# Stepwise changes to a minibinder against a cupin domain protein

The target is a cupin domain protein from Synechococcus sp.

Target sequence: MCGCRSRDLEDDKRNKAIKIKTVFKLKMKLLTISLFGISTALSGVAYAHNYEGGITSSPIKIENKSTTVLNQQYNYPKGTPVINPLSVTLGPNESTDWHQHPVPMWIYVTKGSFTVDYGSKGKRVVKAGDSYIEAINWCHKGINGVKESKAIVVYLGESGVDNHIGCKRQ

Starting binder sequence: QDADSEVLSAQRRLKRYARKNLGDDQEVTVYIRYRDKDGDVTDYRLVAIRSGGNIQSFVFRRRRRRRR

The predicted pose of the binder on its target:
């Protein structure tokens, strides 16, 4: 029995009758108008017309754009920059110690929700989708509920300065 | 006997260890369990991370009430 032979005949005639030419997306028409059209007219069309995918962007919500979550004014550090991004997980019923940051820290909550206790400045609940600059030089504590929470934290720090310092509630 | 004092001591030891042994962007975690006289348990998760020539350290805690 020669199945290959009959299969090949079938591919040769019928199954391969339909050729899909989909690579026309790559071939930009730069011929005819290449003399003048190299000029400008066609460039924009080609880009927009063939743009089917790729990266899109949208802003992430931030509580305040120019202050910390406690409305403190701040500046970027003047020393040699040291950026420290962290992925932080708070497990069920976990809390942090009382701590503070001498440098700006952006935080973006990616999963769950938790409470930040700022002592005399009150408490705030933060949840997935929220972002803010954490309090600077002000002691605070993160308190998680019964479900896991996650955040991305970026210290906008500088050489020789600790990002995370223990402290006493204020 | 004070859990806070013992946890702070452990954190200092962990930071010292991290300073000697971690490369940049590496971390080490230590778990501590403390039981008080009432039988309540507090679990601590101490993390030290080396980044940018500095050691960052964190203390996370979770209290568990003893079940009857």
């Amino acid at each position: 029995m020669c199945g290959c032979r009959s299969r090949d005949l079938e591919d040769d005639k019928r199954n391969k009758a339909i050729k899909i030419k989909t690579v026309f997306k790559l071939k930009m028409k730069l011929l005819t108008i290449s003399l003048f059209g190299i000029s400008t007219a066609l460039s924009g069309v080609a880009y927009a017309h063939n743009y089917e995918g790729g990266i899109t962007s949208s802003p992430i919500k931030i509580e305040n754009k120019s202050t910390t979550v406690l409305n403190q004014q701040y500046n970027y550090p003047k020393g040699t920059p040291v950026i420290n991004p962290l992925s932080v997980t708070l497990g069920p019923n976990e809390s942090t110690d009382w701590h503070q940051h001498p440098v700006p820290m952006w935080i973006y909550v990616t999963k769950g929700s938790f409470t930040v206790d700022y002592g005399s400045k009150g408490k705030r609940v933060v949840k997935a989708g929220d972002s803010y600059i954490e309090a600077i030089n002000w002691c605070h504590k993160g308190i998680n509920g019964v479900k896991e929470s996650k955040a991305i934290v970026v210290y906008l720090g500088e050489s020789g300065v600790d990002n995370h310092i223990g402290c006493k509630r204020q | 006997q004070d859990a806070d004092s013992e946890v702070l001591s452990a954190q200092r030891r962990l930071k010292r260890y991290a300073r000697k042994n971690l490369g940049d962007d590496q971390e080490v975690t230590v778990y501590i369990r403390y039981r008080d006289k009432d039988g309540d348990v507090t679990d601590y998760r101490l993390v030290a991370i080396r980044s940018g020539g500095n050691i960052q350290s964190f203390v996370f805690r979770r209290r568990r009430r003893r079940r009857r």

All structures and binding outcomes here are computed predictions, untested by experiment.

## Round 1: F58Y + V59K + R62E

With F58Y + V59K + R62E swapped in, predicted binding ends up weaker. In the starting binder, F58 rests on target L86 and H164, V59 pairs backbones with target D97, and R62 hydrogen-bonds to the backbone of target P92 while lying against N93 and E94. The variant cannot be placed reliably. Repulsion between E62 and target E94 is plausible, but no change is isolated. The starting design remains the current lead.

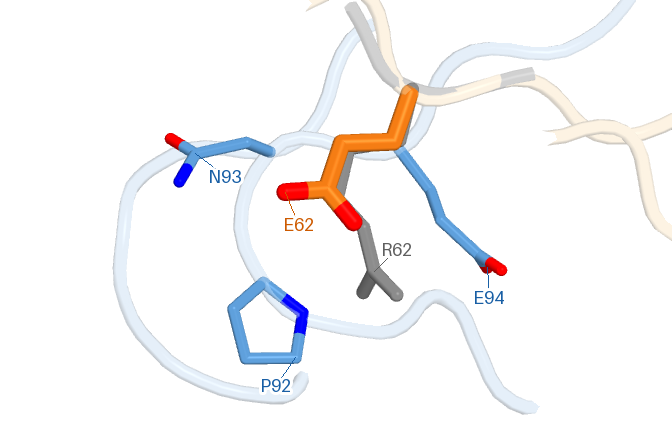
R62E overlaid on the earlier pose, with the old side chain gray, the new one orange and target P92, N93 and E94 blue. These views use one predicted model apiece and draw its polar contacts as dashes; only those that persist from model to model count as bonds in the text.

## Round 2: N54R + R61S

Consider N54R + R61S, which is predicted to help binding. Binder N54 only grazes target G160, V161 and D162, whereas the longer, positive R54 lies against G160 and forms a salt bridge with D162. Binder position 61 keeps its backbone hydrogen bond to target S95, which needs no long side chain. The salt bridge may contribute, although the changes come together and the binder also moves. Both are carried forward.

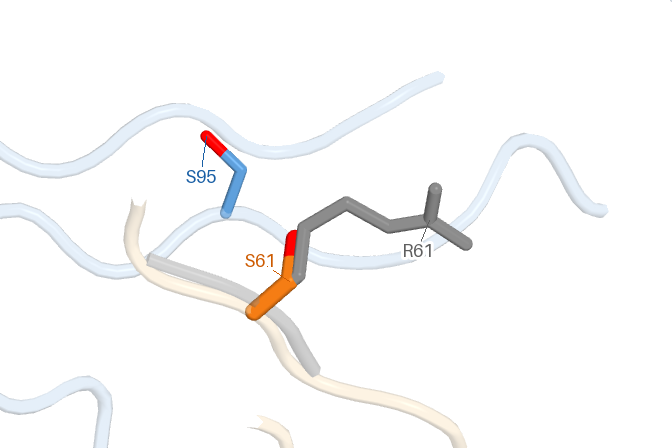
R61S beside target S95, with the old binder overlaid on the new pose.

## Round 3: K20E

On this prediction, K20E would leave binding about the same. The pose shifts, but neither side chain at this binder helix position holds a contact with the target. The current lead stands.

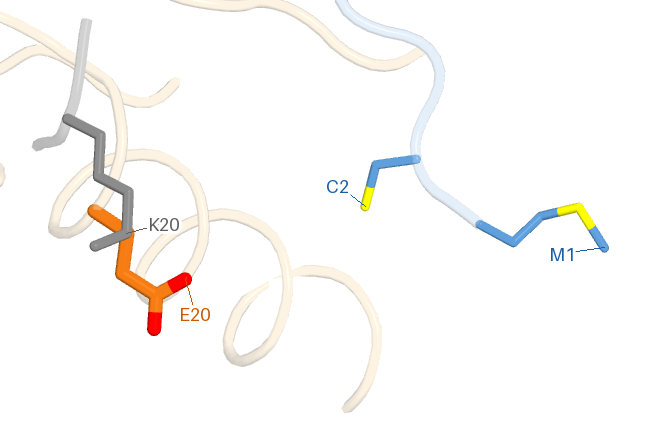
K20E with target M1 and C2.

## Round 4: R13W + F58E

Introducing R13W + F58E gives a weaker predicted binder. Binder position 13 has no stable contact before or after. E58 still meets target H164 but loses L86, and binder Q56 slides from target N163 to H164. A carboxylate is probably a poor substitute for an aromatic ring against leucine, though R13W may also matter. Neither change is kept.

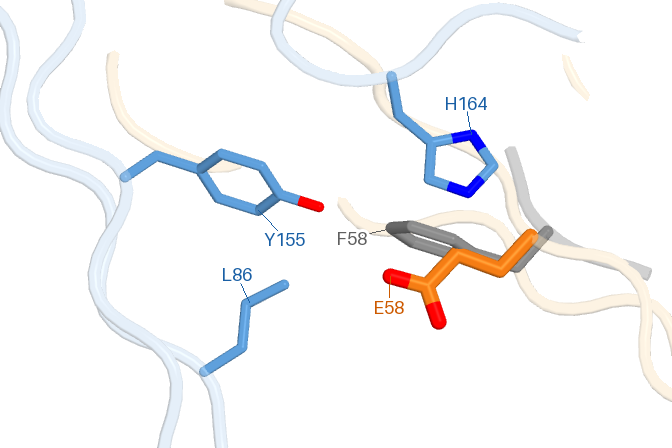
F58E with target L86, Y155 and H164.

## Round 5: Q56M

The next change, Q56M, improves modelled binding. In the current lead, Q56 packs only against target N163, while M56 also reaches N84, L86 and Y155. Binder S57 gains a backbone hydrogen bond to target H164. Flexible, nonpolar methionine likely suits the leucine and tyrosine surface better than an amide does. Q56M joins the current lead.

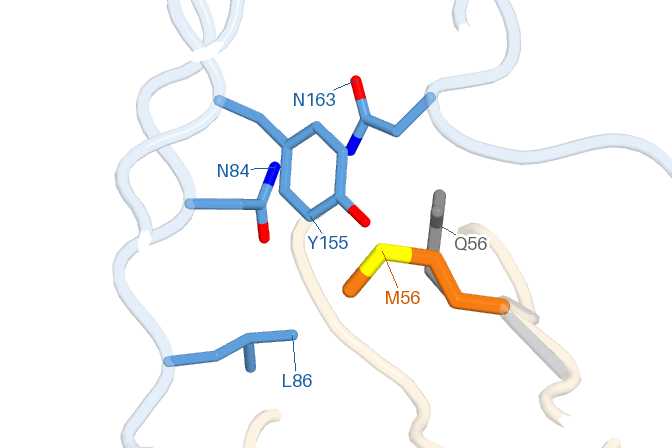
Q56M with target N84, L86, Y155 and N163, the old binder overlaid on the new pose.

## Round 6: E27F + M56R + F60I

By this calculation, E27F + M56R + F60I would make binding far weaker. Beforehand, binder E27 skims target K25, L26 and K27, M56 covers the patch around target L86, and F60 sits on target L90 and T96. The variant has no dependable pose. Adding charge at 56 and removing the ring at 60 could each spoil nonpolar packing, but their effects cannot be separated. All are discarded.

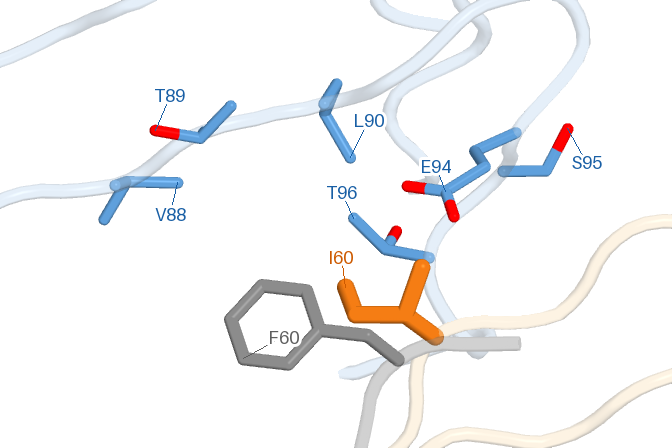
F60I with target V88, T89, L90, E94, S95 and T96.

## Round 7: D38N

With D38N in place, the design is expected to bind much like the current lead. The change removes a charge from a binder loop position that has no lasting target contact in either form, and it is not retained.

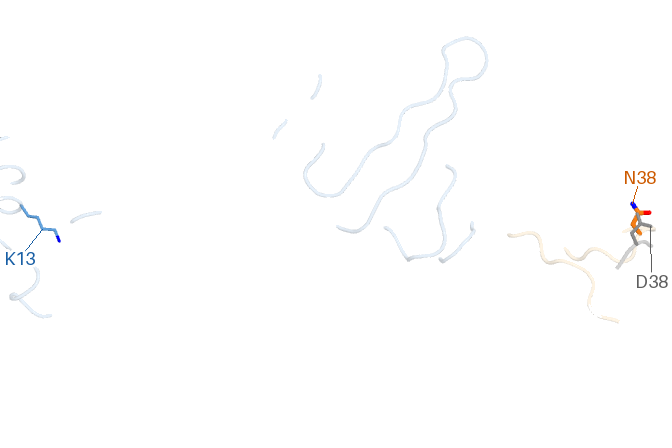
D38N with target K13.

## Round 8: S5A + R16A

Next is S5A + R16A, which has little effect on predicted binding. Neither binder helix position engages the target steadily, before or after. Binder Q26 loses its packing against target L26 at no evident cost. The current lead is unchanged.

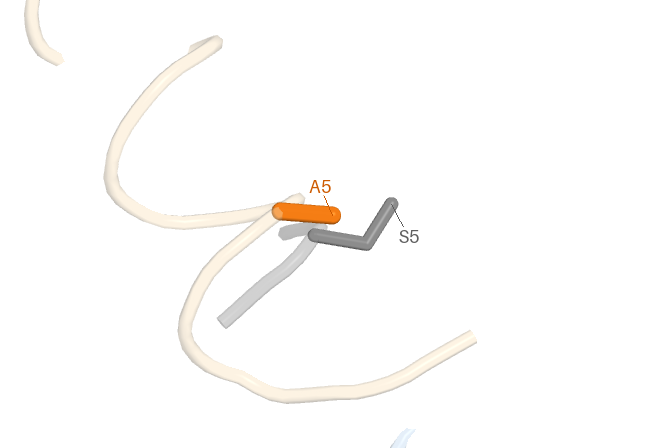
S5A, with no target residue near enough to draw.

## Round 9: Y17F + I32L

As modelled, Y17F + I32L would make binding essentially no different. Binder position 17 still lacks a stable contact, and L32 gives up the slight contact of I32 with target K19 and I20. Binder Q26 again leaves target L26, suggesting that these contacts are peripheral. Neither change is adopted.

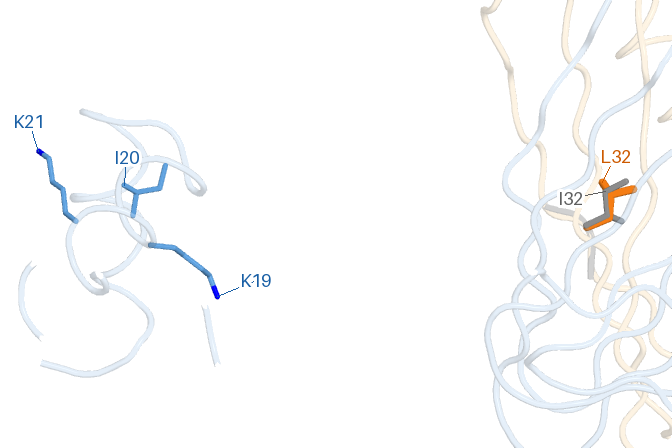
I32L with target K19, I20 and K21.

## Round 10: G52N

Swapping in G52N leaves predicted binding level with the current lead. The binder's loop glycine only brushes target V82, whereas asparagine packs against it in a shifted pose. The added contact brings no clear benefit, and the variant is set aside.

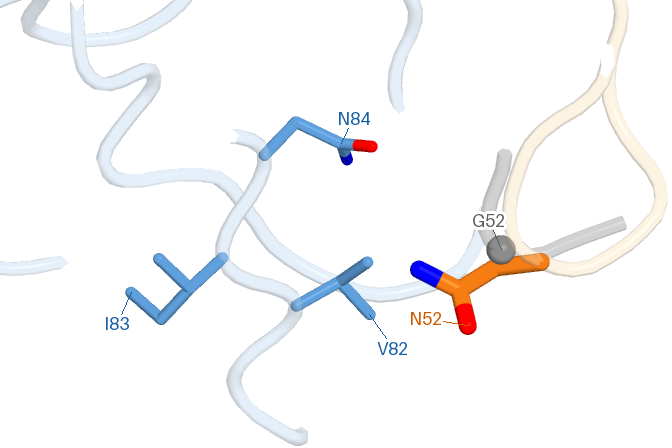
G52N with target V82, I83 and N84.

## Round 11: E27H + F58R + V59L

The combination E27H + F58R + V59L hurts computed binding. Binder H27 has no stable contact, and L59 preserves the backbone pairing and packing with target D97. R58 keeps target H164 but loses L86. As the binder moves, its M56 trades target N84 for H164, its S57 loses the bond to H164, and its Q26 leaves target L26.

Either charge at position 58 has now accompanied loss of the L86 contact, which suggests a need for nonpolar surface, although neither is tested alone. The current lead stays.

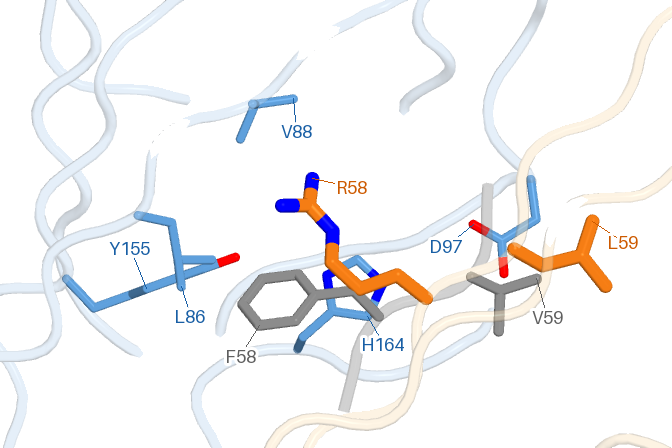
V59L and F58R with target L86, V88, D97, Y155 and H164.

## Round 12: R63F

On this prediction, R63F would leave binding much as it is. Neither arginine nor phenylalanine at this binder position finds a steady partner. The pose shifts and binder Q26 comes off target L26. The change is not kept in this round.

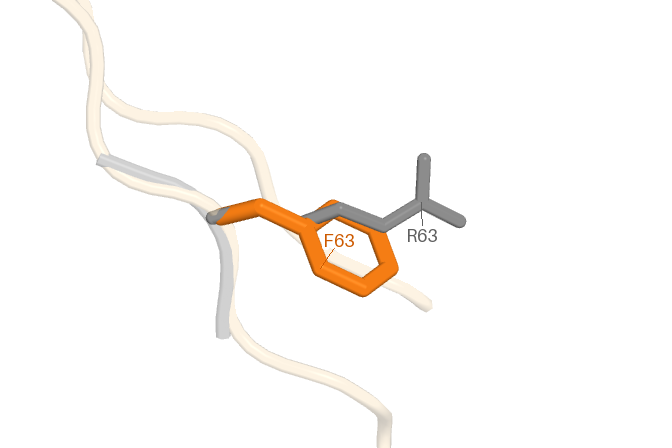
R63F, with no target residue within drawing range.

## Round 13: Y31W + K37L + F60Y

With Y31W + K37L + F60Y, expected binding ends up about the same. Binder Y31 packs against target V23, whereas the bulkier W31 only skims K21, T22 and V23. Binder position 37 remains unengaged, and the shifted pose separates binder Q26 from target L26. Y60 retains the packing on target L90 and T96, so an added hydroxyl seems tolerable when the ring remains. None is carried forward.

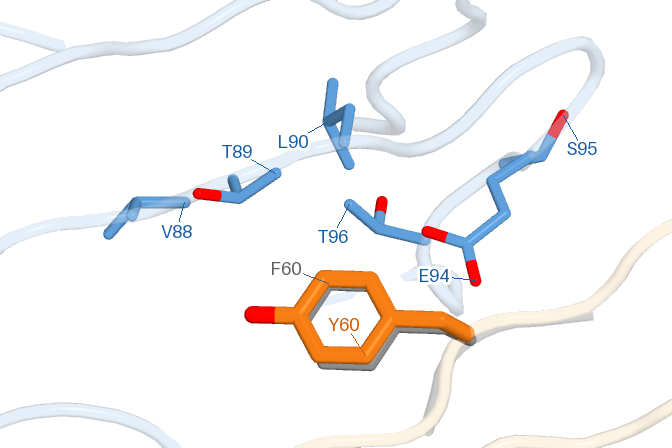
F60Y with target V88, T89, L90, E94, S95 and T96.

## Round 14: D25N + G52N + R63F

Consider D25N + G52N + R63F, which helps predicted binding. Binder N25 now lightly touches target K27, N52 hydrogen-bonds to the backbone of target I83, and F63 has no stable contact. In the shifted pose, binder S51 gains a backbone hydrogen bond to target N84, and binder R54 exchanges its salt bridge with target D162 for bonds to the backbones of E158 and V161. Binder S57 loses its bond to target H164.

G52N and R63F are each neutral alone, so the gain may reflect D25N or the combination, perhaps through the rearranged hydrogen bonds. All three enter the current lead.

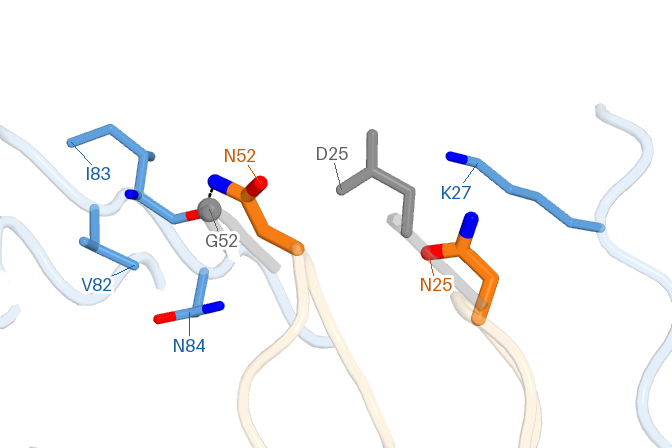
G52N and D25N with target K27, V82, I83 and N84.

## Round 15: I32L + M56Q + S61R

By this calculation, I32L + M56Q + S61R would make binding far weaker. Binder position 32 merely moves its glancing contact from target I18 to K19. R61 keeps the backbone bond to target S95 and adds a salt bridge with D97. Q56 packs against and hydrogen-bonds to target N163 but abandons N84, L86 and Y155. In line with round 5, the lost methionine packing probably outweighs the new polar contacts, though the other changes may contribute. The current lead is retained.

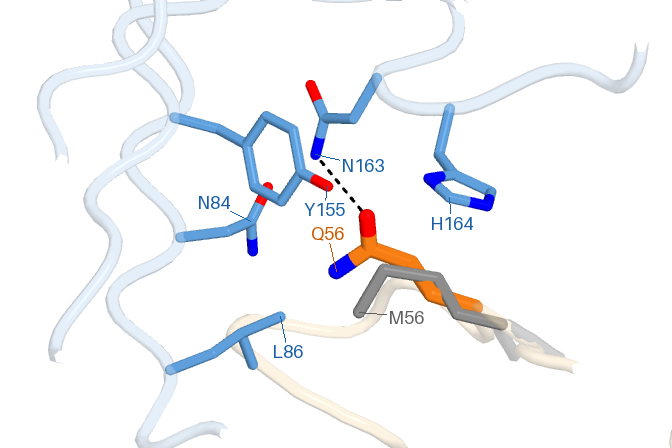
M56Q with target N84, L86, Y155, N163 and H164.

## Round 16: Y17H + F60Q

Introducing Y17H + F60Q yields a much weaker predicted binder. In the current lead, Y17 has no stable target contact, while F60 lies across target V88, L90 and T96. No reliable placement emerges for the variant. Polar glutamine probably cannot replace the ring on this largely nonpolar patch, although H17 might also disturb the binder's fold. Both changes are dropped.

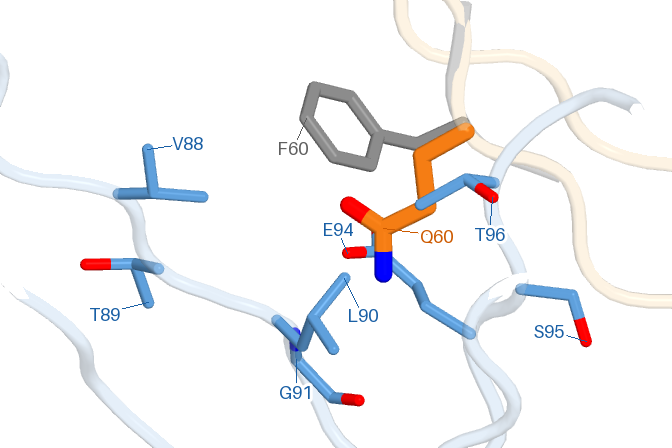
F60Q overlaid on the earlier pose, with target residues including V88, L90 and T96.

## The resulting design

The best design is that of round 14, carrying D25N + G52N + N54R + Q56M + R61S + R63F. It is predicted to bind far better than the start, with a confidently modelled interface.

Final binder sequence: QDADSEVLSAQRRLKRYARKNLGDNQEVTVYIRYRDKDGDVTDYRLVAIRSNGRIMSFVFSRFRRRRR

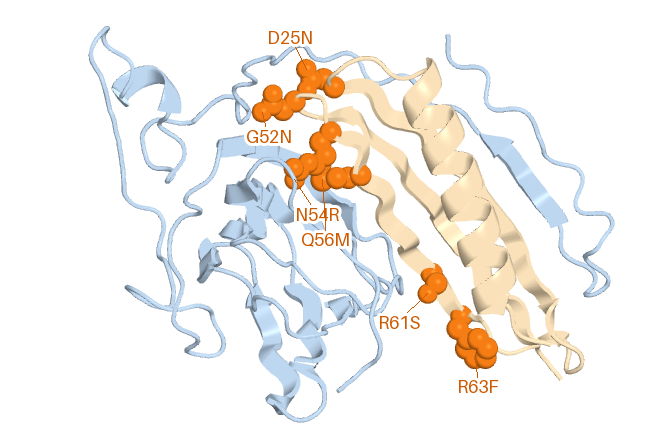
The whole final complex, with the target pale blue, the binder pale orange and side chains that differ from the start as orange spheres.

## What this target wants from a binder

The predictions favor a binder whose third strand pairs its backbone with target D97 and S95 through positions 59 and 61, a pairing that survives different side chains. Alongside it they favor nonpolar packing: methionine at 56 against target N84, L86, Y155 and N163, phenylalanine at 58 against L86 and H164, and an aromatic ring at 60 over L90 and T96. Only the benefit of M56 is shown by a single change.

Polar contacts flank this core. Binder S51, N52 and R54 hydrogen-bond to target N84, I83 and the stretch from E158 to N163, respectively, while binder R45 and R62 engage target T89, P92 and E94. Their individual contributions are untested.

The predictions argue against glutamine at 56 and, from combined changes, against charge at 56 or 58 and loss of the ring at 60. Changes confined to positions without steady target contact offer little predicted gain.